# Tuning a nanobody against PncC

The target is the nicotinamide-nucleotide amidohydrolase PncC from Alphaproteobacteria. The binding site spans a strand and neighbouring helices, and the binder is a 114-residue nanobody.

Target sequence: MFPNKIKNKAKIVFKLCLKKKIKLAFAESCTGGLLSSLITSFPNSSKIFTCGYVTYSNLSKEKMLGISKKKLKKYGAVSEEIAKLMAYSAAIKGNANIGVGITGIAGPGGATKTKKVGEVYIALSVFKNKKFIQNYLSNLPPNKGTREGIRLSSVDCALDCLLNICKSKVI

Starting nanobody: QVQLQESGGGLVQAGGSLRLSCAASGSIDTDANMGWYRQAPGKQREFVAISASRSNLRAGSVKGRFTISRDNAKNTVYLQMNSLEPEDTAVYYCNVVDTEDTYWGQGTQVTVSA

Predicted complex (target, then binder):
Amino acid sequence: MFPNKIKNKAKIVFKLCLKKKIKLAFAESCTGGLLSSLITSFPNSSKIFTCGYVTYSNLSKEKMLGISKKKLKKYGAVSEEIAKLMAYSAAIKGNANIGVGITGIAGPGGATKTKKVGEVYIALSVFKNKKFIQNYLSNLPPNKGTREGIRLSSVDCALDCLLNICKSKVI
Amino acid sequence: QVQLQESGGGLVQAGGSLRLSCAASGSIDTDANMGWYRQAPGKQREFVAISASRSNLRAGSVKGRFTISRDNAKNTVYLQMNSLEPEDTAVYYCNVVDTEDTYWGQGTQVTVSA
């Protein structure tokens, strides 16, 4: 299902979250719940994972995450700004220390004039003592991978981000 | 054992640019994350950016002004800082993170005058 390298990285993130008592919540679009599925594959995952949202349409981002139609029109669903809002909303609604937002174009279709296949934005919203600290931002480097490859690379990128945040003193 | 040496700091006027470099000695996994933190006087050390094997991660507060890049052949990570503001004044620390360990440099001072 997942490459061993990705599974091993997820296990390290899981163990760090257990040790530091970090709660996670995810809002996923192009990854379709793959990150949530991976994190919940470990026994006792409920101790560190609160919820995942698969907000595949703009309407679902509005209804489930409270992201305004105005902002979706202004920035487009595949954007850094919307990834930040997805991450923030997931953390708030999931009462989590870290919310992760993932939105992008896994392909082979879905490109627009300004957004290419493989373009994926990832954001982490970090809370400490129920107070918002900061957003952290990432994106996939340009690539021409397959749909499955782009989705897996997005999960891998999100895990790298989580690893670095969980090892740092920001949380 | 990994040792990190930062360079490129200094005094610059607001609106100016600096490029920080961090060379790592010793054995570095190509999958290791290399990046930058900063600590302003009287504040906690904060995350700035990292270069991971497949992507970059950056703090929202520096969006668009700072760019991280990496030269794996030289085991060196760079932070290009443009449009500097007095609020960017801090000691900037190089950081390497792999699955087992975290390494820190000694830091380089960046001072942005009004």
């Amino acid at each position: 299902m997942f490459p061993n390298k990705i599974k091993n990285k997820a296990k390290i993130v899981f163990k760090l979250c257990l040790k530091k008592k970090i709660k996670l919540a995810f809002a996923e679009s192009c990854t379709g719940g793959l990150l949530s599925s991976l994190i919940t594959s470990f026994p006792n995952s409920s101790k560190i994972f609160t919820c995942g949202y698969v907000t595949y349409s703009n309407l679902s981002k509005e209804k489930m995450l409270g992201i305004s139609k105005k902002k979706l029109k202004k920035y487009g669903a595949v954007s850094e700004e919307i990834a930040k809002l997805m991450a923030y909303s997931a953390a708030i609604k999931g009462n989590a220390n870290i919310g992760v937002g993932i939105t992008g174009i896994a392909g082979p279709g879905g490109a627009t004039k300004t957004k290419k296949v493989g373009e994926v934005y990832i954001a982490l919203s970090v809370f400490k003592n129920k107070k918002f600290i900061q957003n952290y931002l990432s994106n996939l480097p340009p690539n021409k991978g397959t749909r499955e490859g782009i989705r897996l690379s997005s999960v891998d990128c999100a895990l790298d981000c989580l690893l670095n945040i969980c090892k740092s003193k920001v949380i | 054992q990994v040792q990190l040496q930062e360079s490129g700091g200094g005094l610059v006027q607001a609106g100016g640019s600096l490029r920080l470099s961090c060379a790592a000695s010793g054995s570095i996994d190509t999958d290791a994350n290399m990046g930058w933190y900063r600590q302003a006087p009287g504040k906690q050390r904060e995350f700035v950016a990292i270069s991971a094997s497949r992507s970059n991660l950056r703090a929202g507060s520096v969006k668009g002004r700072f760019t991280i890049s990496r030269d794996n052949a030289k085991n060196t990570v760079y932070l290009q800082m443009n449009s500097l503001e007095p609020e960017d004044t801090a000691v900037y620390y190089c950081n390497v993170v792999d699955t087992e360990d975290t390494y820190w440099g000694q830091g380089t001072q960046v001072t942005v005058s009004a």

Numbering is sequential along each chain, not by an antibody scheme. All structures and binding effects here are computed rather than measured. Each variant is built on the best design so far, called the reference, and compared with it. Swaps are always in the nanobody.

## 1. N33Y

Asn33 in CDR1 packs against and hydrogen-bonds to the target's Asn164. Does tyrosine give the target a stronger partner?

Prediction: No, a weaker one. No reliable pose emerges, perhaps because tyrosine is too large here.

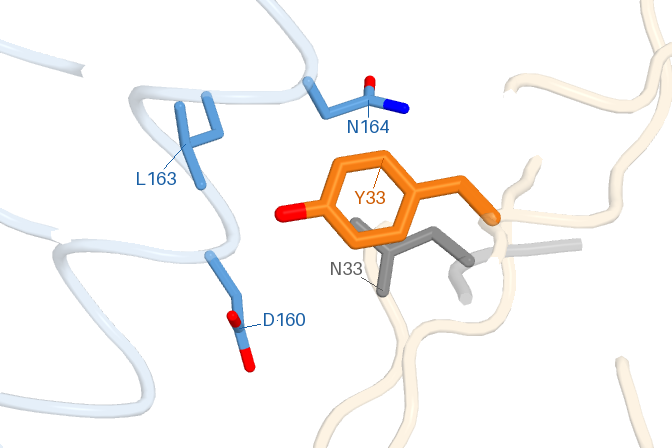
N33Y near target Asp160, Leu163 and Asn164, with the old side chain gray, the new one orange and target residues blue. In every panel, a dashed line is a polar contact in that particular model; the text follows the consensus of the predictions, so the two can differ.

## 2. N33H/T99L

Asn33 contacts the target's Asn164, while Thr99 in CDR3 rests on Ile12 and hydrogen-bonds through its backbone to Lys167. How do these swaps affect the favourability of binding?

Prediction: It goes up, and this becomes the reference. His33 keeps the Asn164 contacts and adds packing on Asp160, while Leu99 lies against target Lys9. A compact polar ring and a greasier side chain may both help, but their contributions cannot be separated.

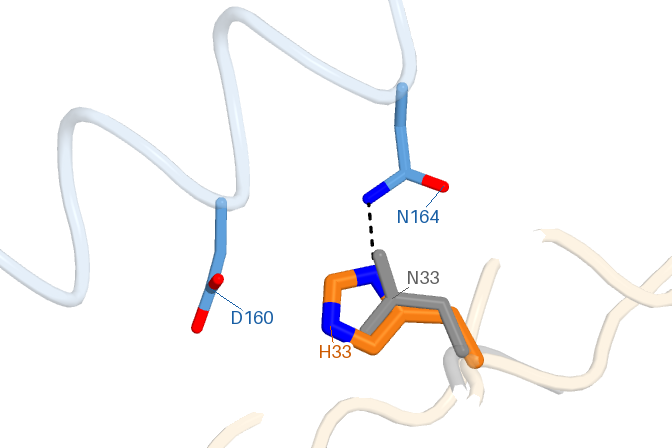
N33H near target Asp160 and Asn164.

## 3. V97T/E100G

In CDR3, Val97 packs against the target's Lys167, which Glu100 only grazes. What do these swaps do to recognition?

Prediction: Recognition suffers greatly, with no dependable pose. Threonine adds polarity to a packing contact and glycine may loosen the loop; either could be responsible.

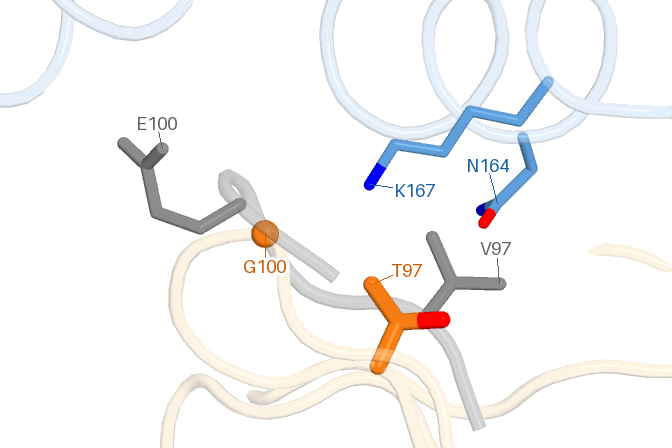
V97T/E100G near target Asn164 and Lys167.

## 4. N56A/T102G

The backbone of Asn56 in CDR2 hydrogen-bonds to the target's Ser138, and Thr102 in CDR3 brushes Lys167. Is this variant a stronger partner?

Prediction: No, a much weaker one, without a convincing pose. Alanine could still make a backbone bond, so altered loop shapes are a possible cause.

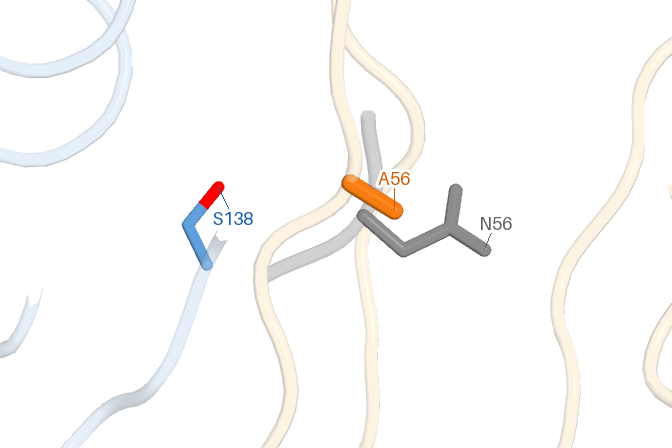
N56A near target Ser138.

## 5. D101Q

Asp101 in CDR3 makes only marginal contact with the target's Lys167. Does glutamine change how favourable binding is?

Prediction: Favourability drops sharply, and the pose becomes uncertain. So faint a contact does not explain this, though the negative charge may attract the lysine or support the loop.

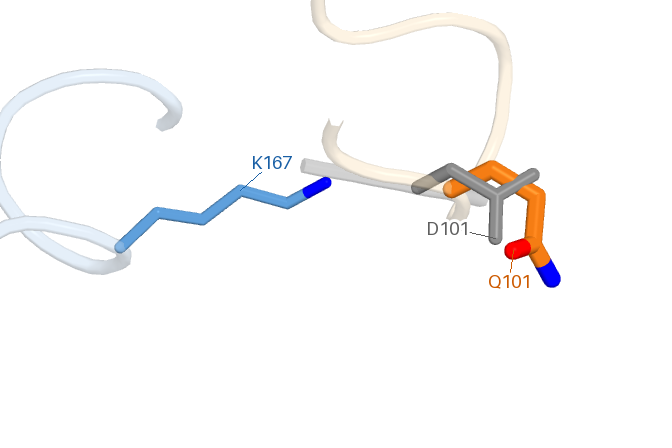
D101Q near target Lys167.

## 6. R54F

Arg54 in CDR2 skims the target's Pro141, Asn143 and Ser153. How does phenylalanine affect recognition?

Prediction: Recognition is far poorer, with no trustworthy pose. Arg54 forms a salt bridge with target Asp156 in the starting design, suggesting that this polar patch suits a flexible, positive side chain.

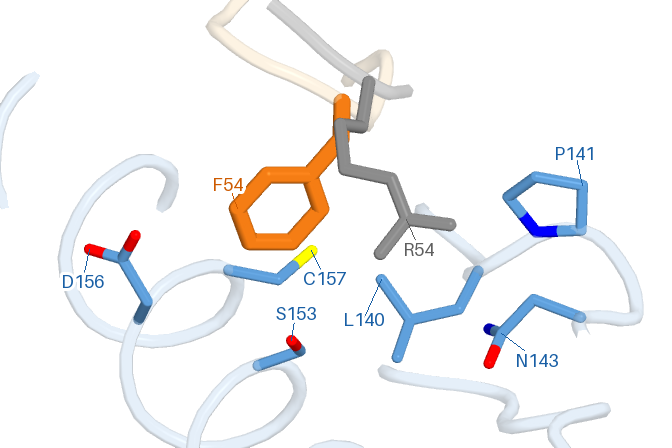
R54F near target Pro141, Asn143, Ser153 and Asp156.

## 7. E100Y

Glu100 sits at the fringe of the target's Lys167. Does tyrosine make the nanobody a stronger partner?

Prediction: Yes, a much stronger one, and the new reference. Tyr100 packs on target Ile12 and hydrogen-bonds through its backbone to Lys167. Covering the hydrophobic isoleucine with a ring probably helps. Elsewhere, framework Tyr37 and Arg45 reach target Val170 and Lys169, respectively, while the nanobody's Leu57 loses packing.

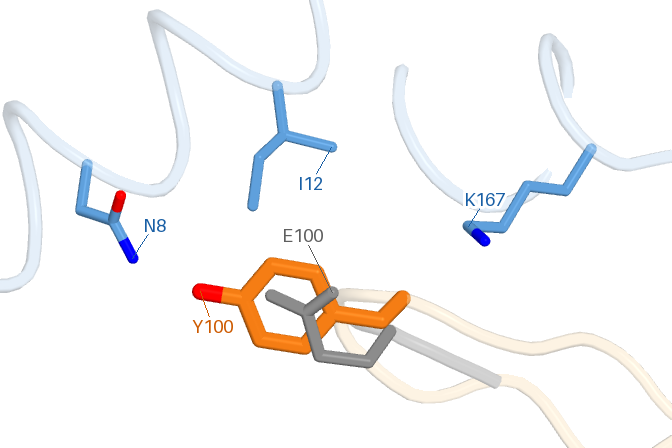
E100Y near target Asn8, Ile12 and Lys167.

## 8. T102N

Thr102 now packs against the target's Lys167. What does asparagine do to the favourability of binding?

Prediction: It falls steeply, and no reliable pose is found. Threonine's branched, partly nonpolar side chain may suit the lysine's hydrocarbon stem or steady the loop.

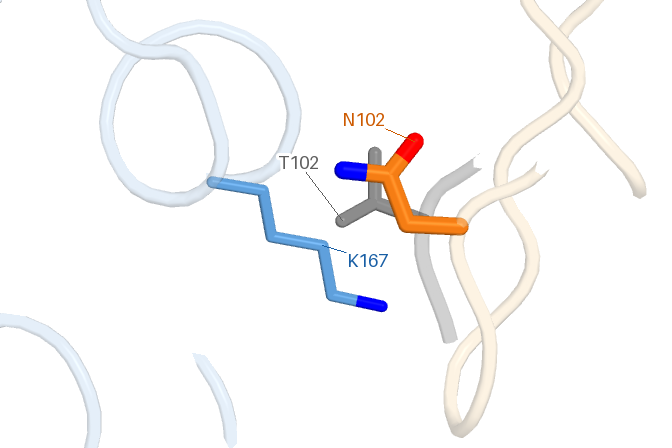
T102N near target Lys167.

## 9. D31G/S55A

Asp31 in CDR1 forms a salt bridge with the target's Lys5. Ser55 in CDR2 lightly contacts Ser138, Asn139 and Cys157. What happens to recognition?

Prediction: It suffers badly. Gly31 has no lasting target contact, and Ala55 remains peripheral. Losing the salt bridge is a plausible cause, but the missing serine hydroxyl could also matter.

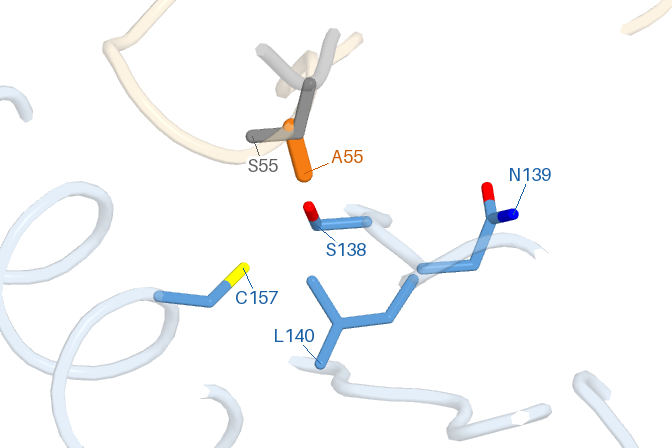
S55A near target Ser138, Asn139, Leu140 and Cys157.

## 10. R58K

Arg58 in CDR2 forms a salt bridge with the target's Glu80, packs on Leu137 and pairs with that leucine's backbone. Does lysine yield a stronger partner?

Prediction: No, a far weaker one, lacking a credible pose. Keeping the positive charge is apparently not enough, and the contacts leave the reason unclear.

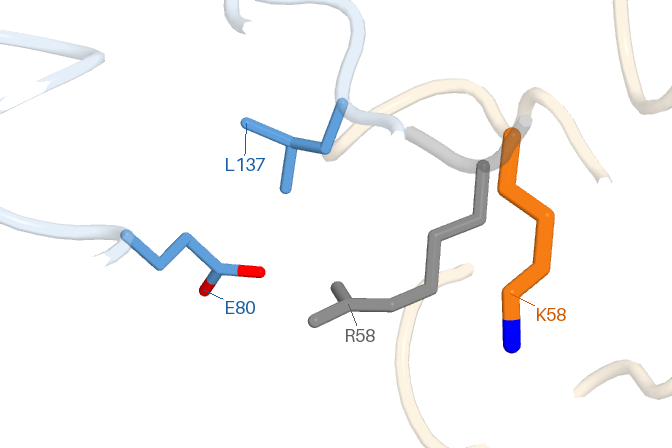
R58K near target Glu80 and Leu137.

## 11. V97A

Val97 lies against the target's Leu163 and Lys167. How does alanine affect the favourability of binding?

Prediction: It goes down substantially. Ala97 makes no sustained target contact, and the nanobody's His33 stops packing on Asn164. A lone methyl group is probably too small to fill this space.

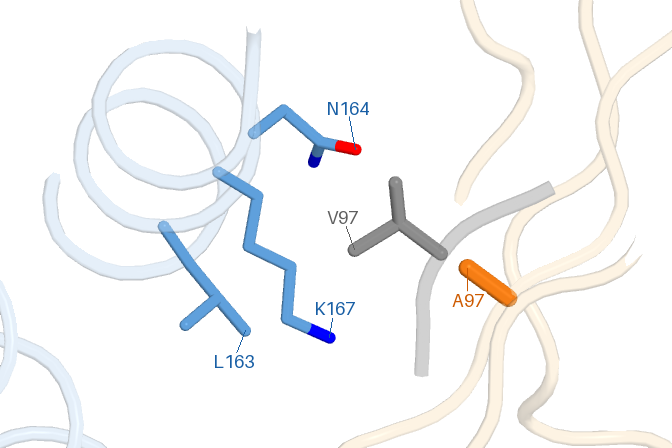
V97A near target Leu163, Asn164 and Lys167.

## 12. R58F/L99H

Arg58 engages the target's Glu80 and Leu137, while Leu99 packs on Lys9 and Ile12. How well does this variant recognise the target?

Prediction: Recognition suffers. Phe58 keeps only the backbone bond to Leu137, and His99 merely brushes Ile12 and Lys167. Reduced hydrophobic packing at 99 may contribute, though neither swap is isolated.

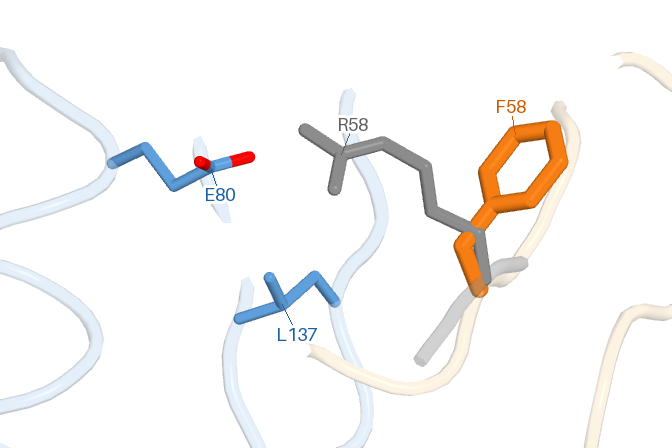
R58F near target Glu80 and Leu137.

## 13. A52M

Ala52 in CDR2 scarcely reaches the target's Asp160. Does methionine give the target a stronger partner?

Prediction: Yes, a far stronger one, which becomes the reference. Met52 packs on Asp160 and Cys161, likely filling space that alanine leaves empty. The nanobody's Leu57 regains packing on Tyr136, Leu137 and Ile165, although His33 and Tyr37 lose some of theirs.

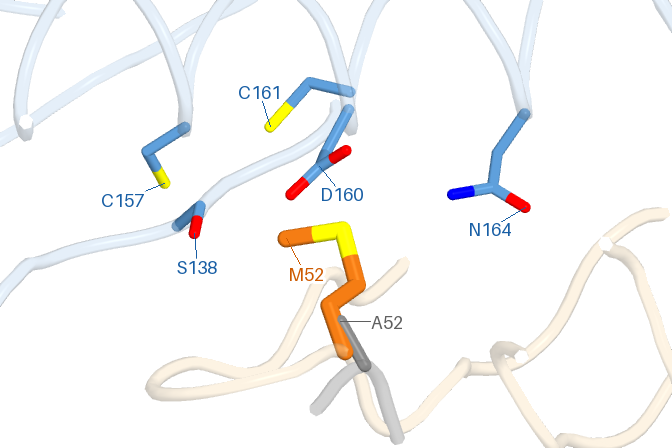
A52M near target Cys157, Asp160, Cys161 and Asn164.

## 14. S55P/R58V

Ser55 hovers beside the target's Ser138, Asn139, Leu140 and Cys157, and Arg58 holds Glu80 and Leu137. How is the favourability of binding affected?

Prediction: It declines sharply. Pro55 gains packing on Leu140 and Cys157, while Val58 retains only the backbone bond to Leu137. Proline may strain the loop, or valine may be too short.

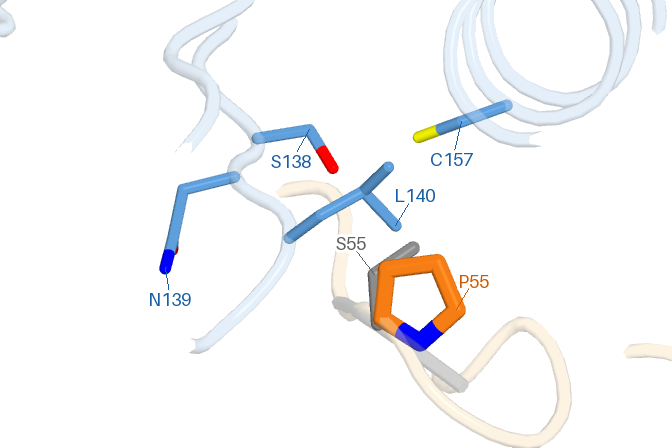
S55P near target Ser138, Asn139, Leu140 and Cys157.

## 15. M52E/L99D

Met52 packs on the target's Asp160 and Cys161. Leu99 covers Lys9 and Ile12, with a backbone bond to Lys167. What do two acidic replacements do to recognition?

Prediction: Recognition is much worse, with no dependable pose. Glu52 may be repelled by Asp160, and Asp99 would put a charge against hydrophobic Ile12.

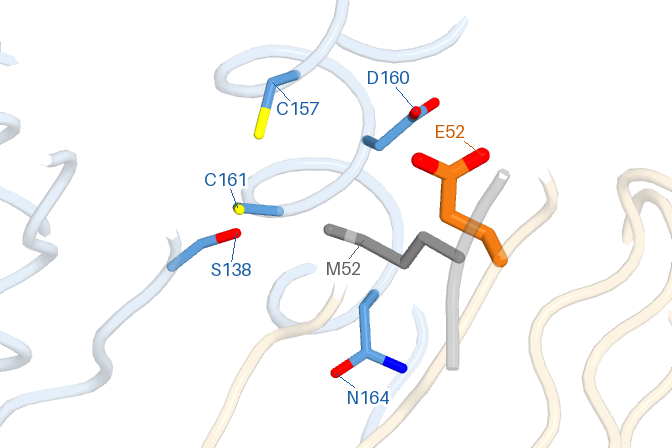
M52E near target Cys157, Asp160, Cys161 and Asn164.

## 16. S53T/R58Y

Ser53 in CDR2 has no persistent target contact, whereas Arg58 engages the target's Glu80 and Leu137. Is this variant a stronger partner?

Prediction: Yes, and it becomes the reference. Thr53 grazes Asp160, Tyr58 keeps the backbone bond to Leu137, and framework Lys63 gains packing on that leucine. The salt bridge from 58 thus appears dispensable, but the contacts do not show which swap brings the gain.

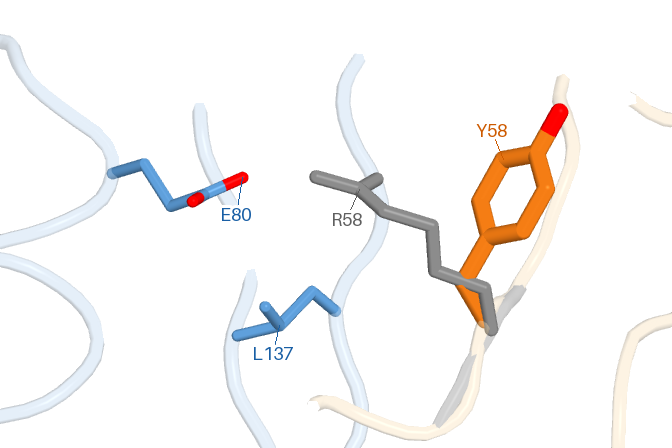
R58Y near target Glu80 and Leu137.

## The resulting design

The best design carries N33H/A52M/S53T/R58Y/T99L/E100Y. Its interface is modelled with confidence, and it is predicted to bind far better than the start.

Final nanobody: QVQLQESGGGLVQAGGSLRLSCAASGSIDTDAHMGWYRQAPGKQREFVAISMTRSNLYAGSVKGRFTISRDNAKNTVYLQMNSLEPEDTAVYYCNVVDLYDTYWGQGTQVTVSA

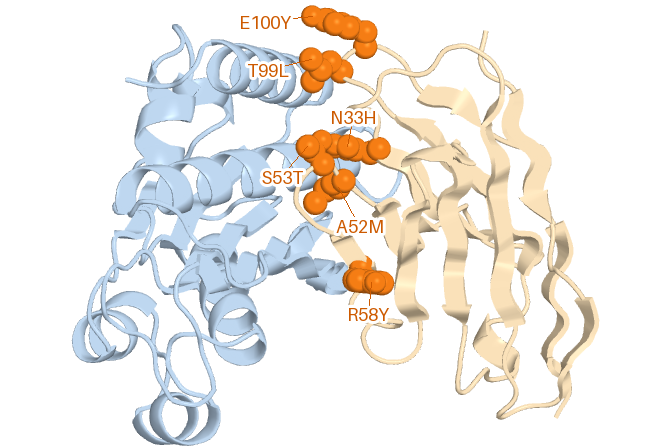
The whole final complex, with the target pale blue, the nanobody pale orange and side chains that differ from the start as orange spheres.

## What this target wants

The predictions favour hydrophobic packing on the target's helices. The clearest gains come from methionine at nanobody position 52, against target Asp160 and Cys161, and tyrosine at 100, against Ile12. Valine suits 97, beside Lys167. Histidine at 33, bonded to Asn164, and leucine at 99, over Lys9 and Ile12, are favoured as a pair.

Along the target strand from Gln134 to Ser138, nanobody positions 56, 58, 60 and 61 supply backbone hydrogen bonds, while Phe47, Leu57 and Ala59 pack on Tyr136. Tyrosine suits 58 when accompanied by Thr53. The modelled salt bridges join nanobody Asp31, Arg54 and Lys63 to target Lys5, Asp156 and Glu80, respectively.

The predictions disfavour tyrosine at 33, phenylalanine at 54, lysine at 58, alanine at 97, and acids at 52 and 99 together. They also favour keeping Asp101 and Thr102, where even modest swaps are costly.